Engineer: The target is a YfiR family protein from Methylomagnum ishizawai. Its site is largely helical, with some strand and loop residues, and mixes hydrophobic side chains with polar and charged ones.

The target sequence is: MIAMVLVLITYPVSAGSDISSEYKVKAAILVNLAKFTEWPRGILADSAPLTICLVGEPIMAALLTEVSGKTIYNHEIKVLALIAAADHGFGSCQVLFMGLPASAQAETLLNKIMDRPILTVSDIPGFARQGGMIELVRKDDHLGFDINLGKARKAGLMLRAQLLALAKIIE

The starting design, a 66-residue minibinder, is: NEERKEELYEFLFAMYDLFLDFFPALIKKEGDGEEENEELIEMATKQLEYMVREMQKIIDKIDEED

The two are predicted to dock like this:
Amino acid sequence: MIAMVLVLITYPVSAGSDISSEYKVKAAILVNLAKFTEWPRGILADSAPLTICLVGEPIMAALLTEVSGKTIYNHEIKVLALIAAADHGFGSCQVLFMGLPASAQAETLLNKIMDRPILTVSDIPGFARQGGMIELVRKDDHLGFDINLGKARKAGLMLRAQLLALAKIIE
Amino acid sequence: NEERKEELYEFLFAMYDLFLDFFPALIKKEGDGEEENEELIEMATKQLEYMVREMQKIIDKIDEED
Repeated sequence: MIAMVLVLITYPVSAGSDISSEYKVKAAILVNLAKFTEWPRGILADSAPLTICLVGEPIMAALLTEVSGKTIYNHEIKVLALIAAADHGFGSCQVLFMGLPASAQAETLLNKIMDRPILTVSDIPGFARQGGMIELVRKDDHLGFDINLGKARKAGLMLRAQLLALAKIIE
Repeated sequence: NEERKEELYEFLFAMYDLFLDFFPALIKKEGDGEEENEELIEMATKQLEYMVREMQKIIDKIDEED
């Protein structure tokens, strides 16, 4: 009897759900980061979409498509899944997320973007130190933020003070 | 200092509301079990609690200056 109860208790209920839930939290965080970022004038004209691009993260891209049509300050959210070798499409991005599967291409892609006003976000360890703007850092029960403020400023982005208060500033 | 605290309170409320605006759409996606939704809500709650705690530290510093 005790052994049967222990087996039922240890049944792996969370196997698939842990992956899905983490990606859902990251997707919500990514949208919220955009709300606390200001792009240079002329980048987000009235009624222009706020385009969130993802590289190497098809699960988050699919989840974010579920919130397509919602707005951030009257800009409709548009989601694009891109590959790192793409010739075009990055110029339309306001936000670019790079997933762990793209870690080998991250430095090359960051160099391709240079100082364009694109908010770069990733959960790749060391991302903020290699020229990315916002690194999501796994803590015990939440995600922390490492922010390369100098890189964001060089790209012409304004990160609101309340976002910076949540972050470890790199450099 | 009262104005600085009021601005931070408004920011915390707005941030909480903005986070919740997008979370219900993600939760409503079907195919999820109730245990999956409970786990998602717990993870999201922990994330929000962290964010509120960090903002509260700023508010506490302002109060110490008074």

Analyst: Every structure and binding outcome discussed here is computed rather than measured. The starting design has no reliably predicted position on the target. Each variant is compared with the template, meaning the best design so far.

Engineer: What happens with E35→L, E36→F, L40→K and Q47→D together, all in the binder's second helix?

Analyst: The variant underperforms in silico. Neither it nor the template docks convincingly, so contacts cannot explain the loss, and no single mutation can be blamed.

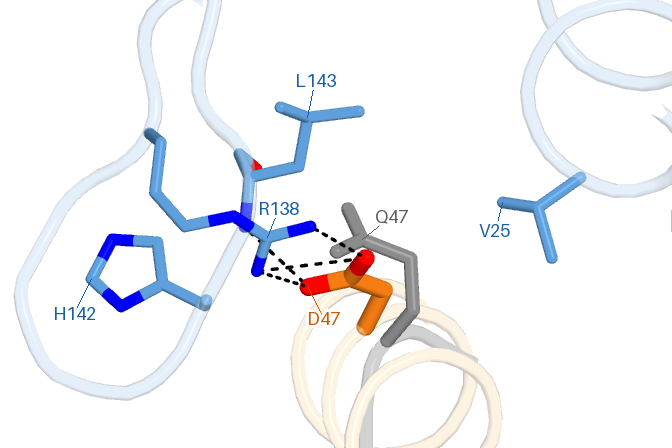
Q47→D near target V25, R138, H142 and L143, with the old binder overlaid on the new pose, the old side chain gray, the new one orange and target residues blue. Throughout, dashed lines are the polar contacts of just the one model drawn; the text counts only contacts that most of the models share.

Engineer: What about D32→E, in the binder's loop?

Analyst: It is about level by the score. The side chain lengthens and keeps its charge, and the binder's placement stays uncertain. The template stands.

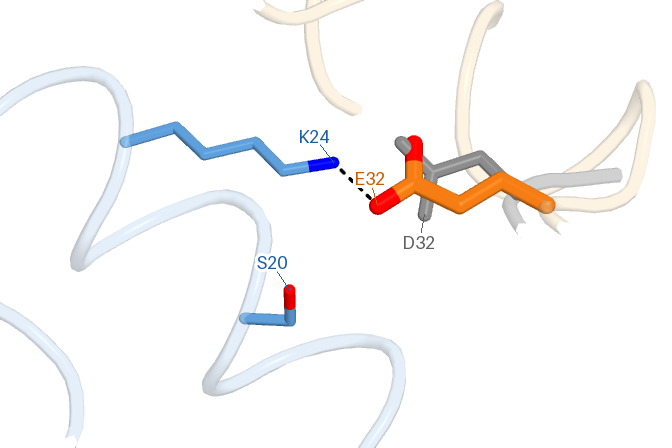
D32→E with target S20 and K24.

Engineer: And K46→H, in the second helix?

Analyst: Predicted binding is essentially unchanged, so K46 stays. Trading lysine for a mostly neutral ring leaves the docking unresolved.

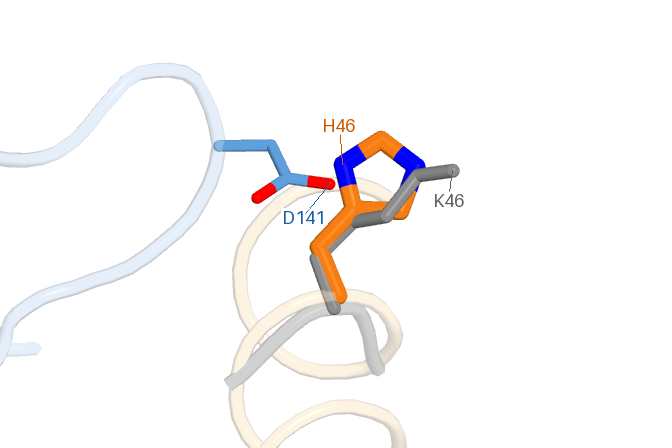
K46→H beside target D141.

Engineer: How does Q47→K fare, one position along?

Analyst: That is a predicted loss, and Q47 remains. The mutation puts a positive charge in place of a neutral amide, but without a dependable model of the complex, the cause is unclear.

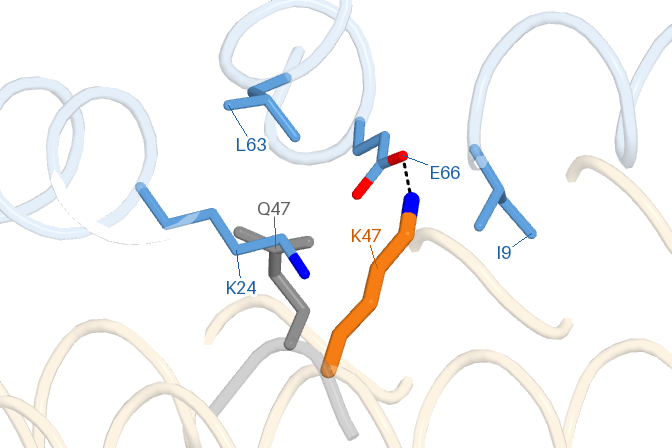
Q47→K with target I9, K24, L63 and E66, the old binder overlaid on the new pose.

Engineer: What do F23→I and L26→H do in the first helix?

Analyst: Together they are expected to enhance affinity, and this variant becomes the template. The binder now has a credible placement, though neither new residue touches the target consistently. Reducing hydrophobic bulk here may help the helix settle against the site, but the contacts do not show how, or which mutation matters.

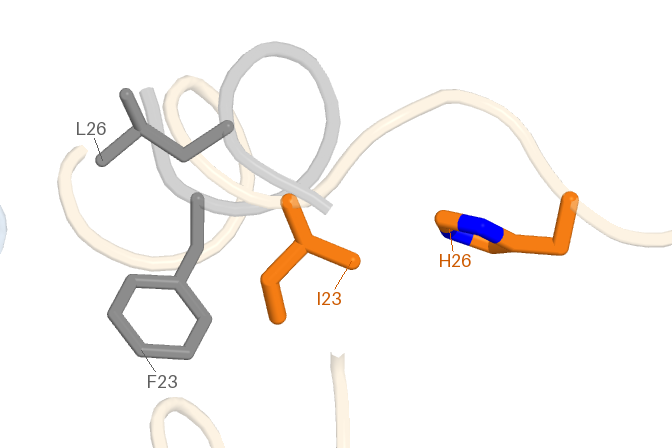
F23→I and L26→H, the old binder overlaid on the new pose, with no target residue near enough to draw.

Engineer: On that template, what about A44→D in the second helix?

Analyst: It is inferior by the score and is dropped. Binder A44 just grazes target V25, and with aspartate the placement becomes uncertain again. A charged group is probably costly so near a hydrophobic side chain.

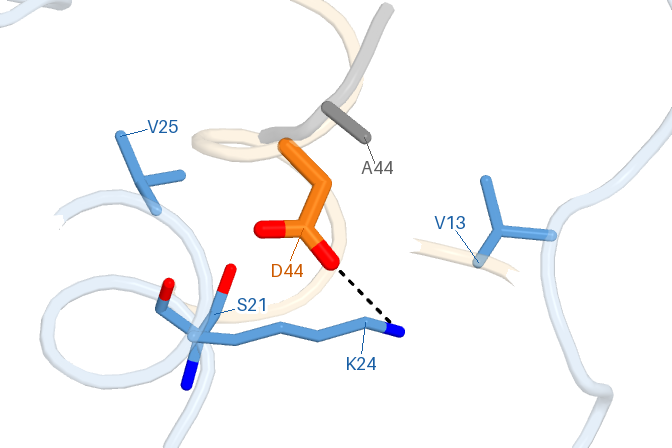
A44→D with target V13, S21, K24 and V25.

Engineer: And I59→F, toward the end of that helix?

Analyst: There is no clear predicted change, so I59 stays. Neither side chain keeps in touch with the target. Elsewhere, binder F11 gains packing and a backbone hydrogen bond with target N32, without evident benefit.

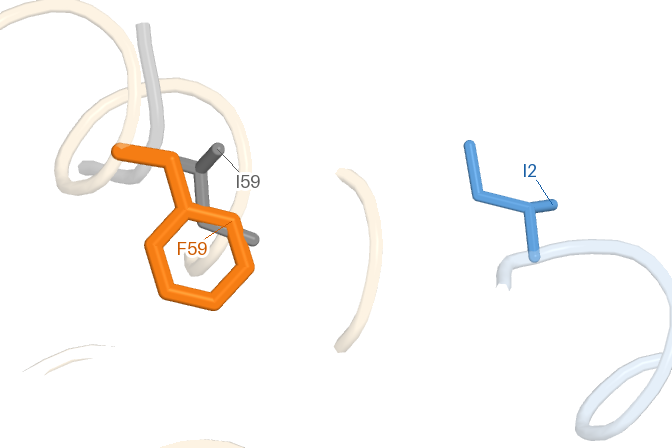
I59→F with target I2.

Engineer: What does K46→F do?

Analyst: It roughly ties in silico and is not kept. Phenylalanine rests against target loop residue D141 as lysine does, suggesting that the positive charge contributes little. Meanwhile, binder E36 comes near the like-charged target D18, and binder E7 loses a backbone hydrogen bond to target Q162.

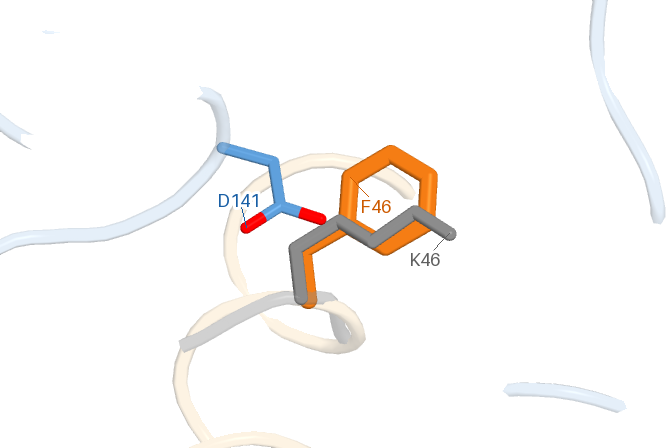
K46→F beside target D141.

Engineer: How about Y50→W, a turn further along the second helix?

Analyst: This is a predicted gain, and W50 joins the template. Tyrosine lies against target H142. Tryptophan keeps that contact, hydrogen bonds to H142, and reaches target G144, F145 and L166, although binder M51 loses its contact with F145. The larger ring probably covers this partly hydrophobic surface better while still offering a hydrogen bond donor.

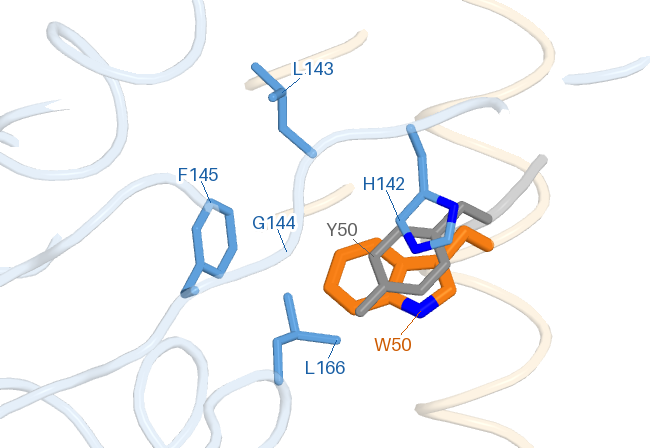
Y50→W with target H142, L143, G144, F145 and L166.

Engineer: What comes of E6→R, A14→E and F22→L in the first helix, plus T45→Q in the second?

Analyst: The combination is expected to reduce affinity, so the template holds. Binder position 6 makes no lasting contact either way. E14 keeps alanine's contacts with target K35 and F36 and adds a salt bridge to target R160. L22 retains target A28 and V67 and gains V31, but gives up A27 and L63. Q45 loses threonine's faint contact with target L8 and I9.

The whole binder also shifts, gaining some contacts while its M15, M43 and M51 leave target I29, V25 and L166, respectively. The loss cannot be assigned to any one mutation.

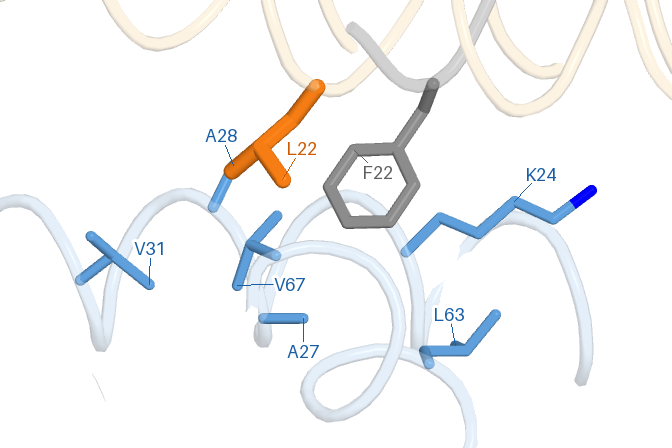
F22→L with target K24, A27, A28, V31, L63 and V67.

Engineer: And K46→R?

Analyst: The prediction hardly moves, and K46 stays. Arginine preserves both the positive charge and the contact with target D141.

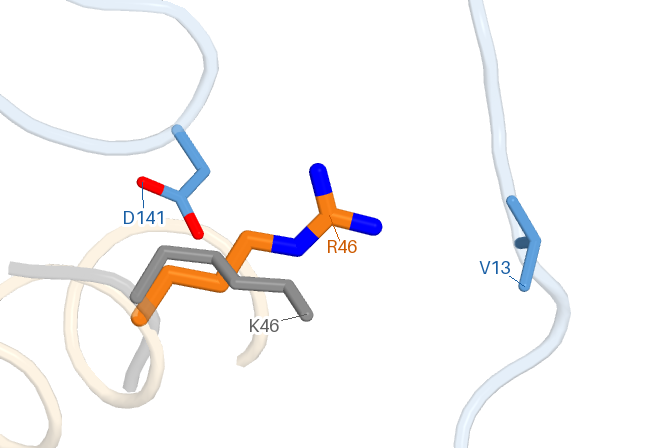
K46→R with target V13 and D141.

Engineer: What about A14→E, M15→F and A25→T in the first helix, with M55→I in the second?

Analyst: This variant outperforms the template in silico, and all four mutations carry forward. E14 keeps target F36, loses K35 and forms a salt bridge with R160. Where M15 touches target A28, I29 and N32, F15 lies against N32 and F36. T25 hydrogen bonds to target K70, where alanine has no stable contact, and I55 only brushes target L166, which methionine packs against.

Elsewhere, binder F11 gains target R160 and binder F22 gains target V31, while W50 loses L166. Charge pairing and aromatic packing around F36 plausibly help, but the contributions cannot be separated.

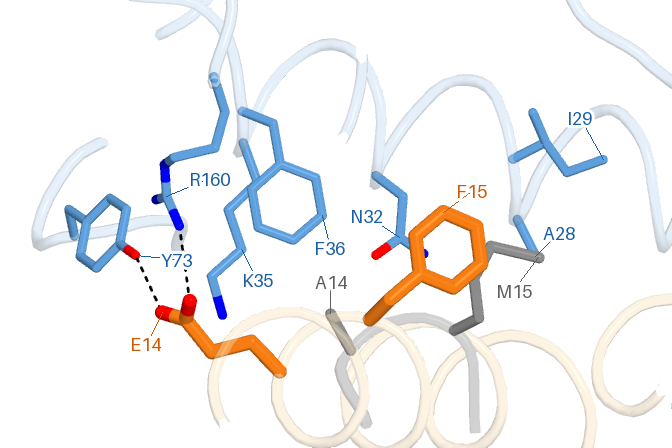
A14→E and M15→F with target A28, I29, N32, K35, F36, Y73 and R160.

Engineer: How do L18→H and W50→S fare, one in each helix?

Analyst: They bring a large predicted loss and are discarded. Binder L18 sits against target V31, N32 and K35, whereas histidine keeps only K35. Serine still touches target H142 but lacks tryptophan's hydrogen bond to it and its contact with F145. Binder E54 also leaves target L166, and a new salt bridge from binder D32 to target K24 does not compensate. Lost hydrophobic packing is the likely cause, at either position or both.

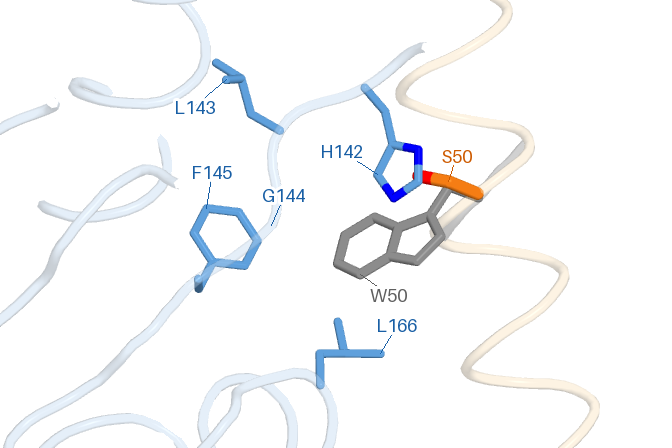
W50→S with target H142, L143, G144, F145 and L166.

Engineer: What does F11→Y do in the first helix?

Analyst: It is far inferior by the score, so F11 stays. Phenylalanine nestles among target F36, R160, Q162, L163 and L166. Tyrosine keeps most of these and hydrogen bonds to target N32, but loses R160, and the binder shifts. Despite some new contacts elsewhere, binder E14 loses its salt bridge, F15 leaves target F36, and F22 leaves target V31. Accommodating the hydroxyl seems to displace the helix, so a new hydrogen bond can cost more than it returns.

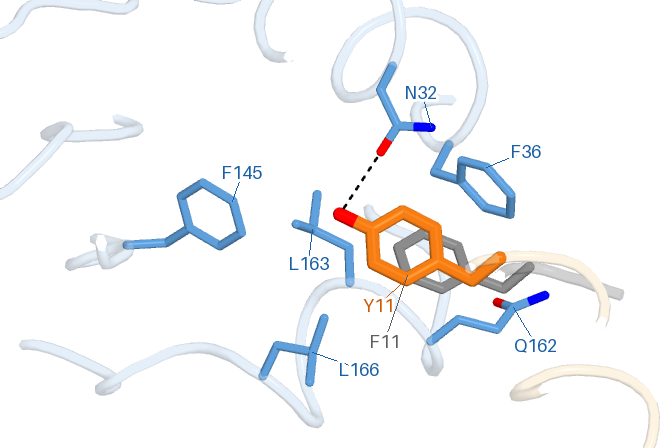
F11→Y with target N32, F36, F145, Q162, L163 and L166, the old binder overlaid on the new pose.

Engineer: And F22→L on its own?

Analyst: Leucine is superior by the score and enters the template. It keeps phenylalanine's contacts with target A28, V31, V67 and K70, losing only I77. A smaller aliphatic side chain may fit this patch more comfortably. Both this mutation and A14→E appear in the earlier losing combination, so a group's result need not apply to each member.

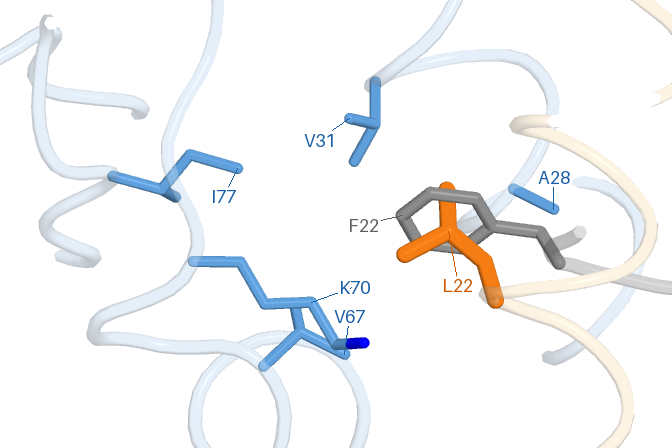
F22→L with target A28, V31, V67, K70 and I77.

Engineer: What about F19→Q in the first helix with E42→V in the second?

Analyst: The pair is expected to reduce affinity sharply and is not kept. Binder F19 covers target V25, A28 and I29, while glutamine merely skims N32. Binder I23 also loses target V25. Position 42 touches target V13 with either side chain, so uncovering the hydrophobic patch under F19 is the likelier cause, though no variant isolates it.

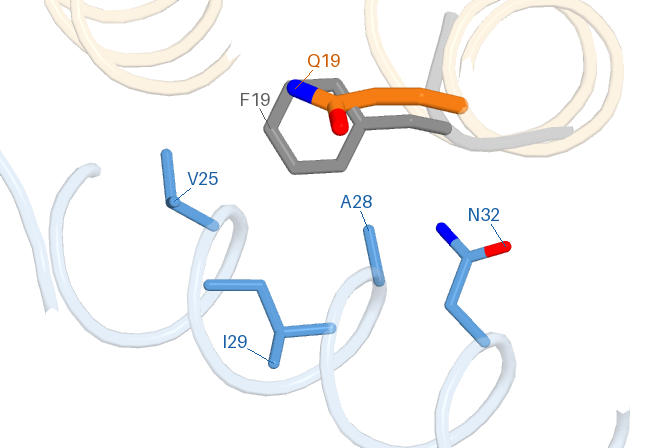
F19→Q with target V25, A28, I29 and N32.

Engineer: And Y16→L in the first helix with M51→Q in the second?

Analyst: That variant underperforms by a wide margin in silico, leaving the template as it is. Leucine loses tyrosine's contacts with target V5 and L8. Glutamine still meets target L166, but sets a polar group where methionine offers a nonpolar one. The binder shifts: its E10 gains target F36 and Q162, but its L8 leaves Q162, and F11 and E14 lose target R160. Either mutation could be responsible.

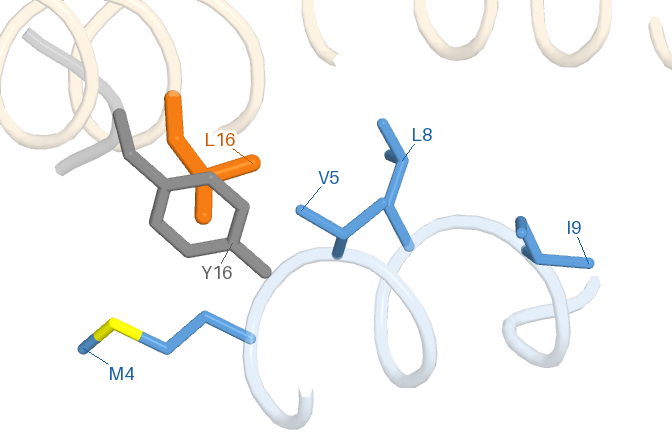
Y16→L with target M4, V5, L8 and I9.

Engineer: What does K46→R do on this template?

Analyst: It is about neutral by the score, so K46 remains. Both side chains lie against target D141, consistent with a tolerant position.

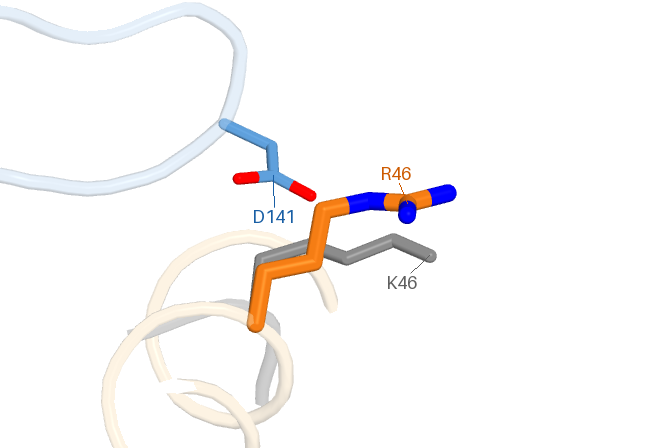
K46→R beside target D141.

Engineer: Which design is best overall?

Analyst: The one carrying A14→E, M15→F, F22→L, F23→I, A25→T, L26→H, Y50→W and M55→I. It is far superior to the start by the score, and its interface is predicted with confidence.

Its sequence is: NEERKEELYEFLFEFYDLFLDLIPTHIKKEGDGEEENEELIEMATKQLEWMVREIQKIIDKIDEED

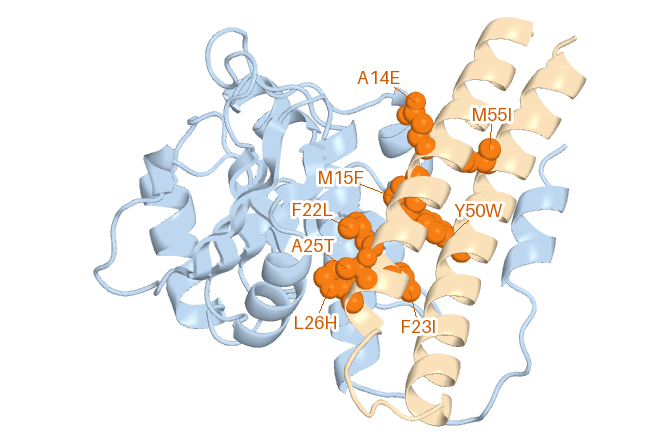
The whole final complex, with the target pale blue, the binder pale orange and side chains that differ from the start as orange spheres.

Engineer: What does this target want from a binder?

Analyst: The predictions favor a hydrophobic face along the first helix. Binder F11 and F15 meet target F36, with F11 also reaching L163 and L166. Binder L18, F19, L22 and I23 cover the target helix from V25 to K35, and leucine is preferred to phenylalanine at 22. Binder Y16 lies against target V5 and L8. Acidic residues border the interface, with binder E14, D21 and E36 pairing with target R160, K70 and K24, respectively.

On the second helix, they favor tryptophan at 50, against target H142 and F145. The best design also keeps Q47, which hydrogen bonds to the backbone of target L143, and M51, against target L166. Binder positions 46 and 59 tolerate the mutations tried.

The predictions disfavor tyrosine at binder position 11, aspartate at 44 and, with no reliable structure to explain it, lysine at 47. They also argue against polar replacements at 18, 19, 50 and 51 and against losing the ring at 16, although that evidence comes from paired mutations.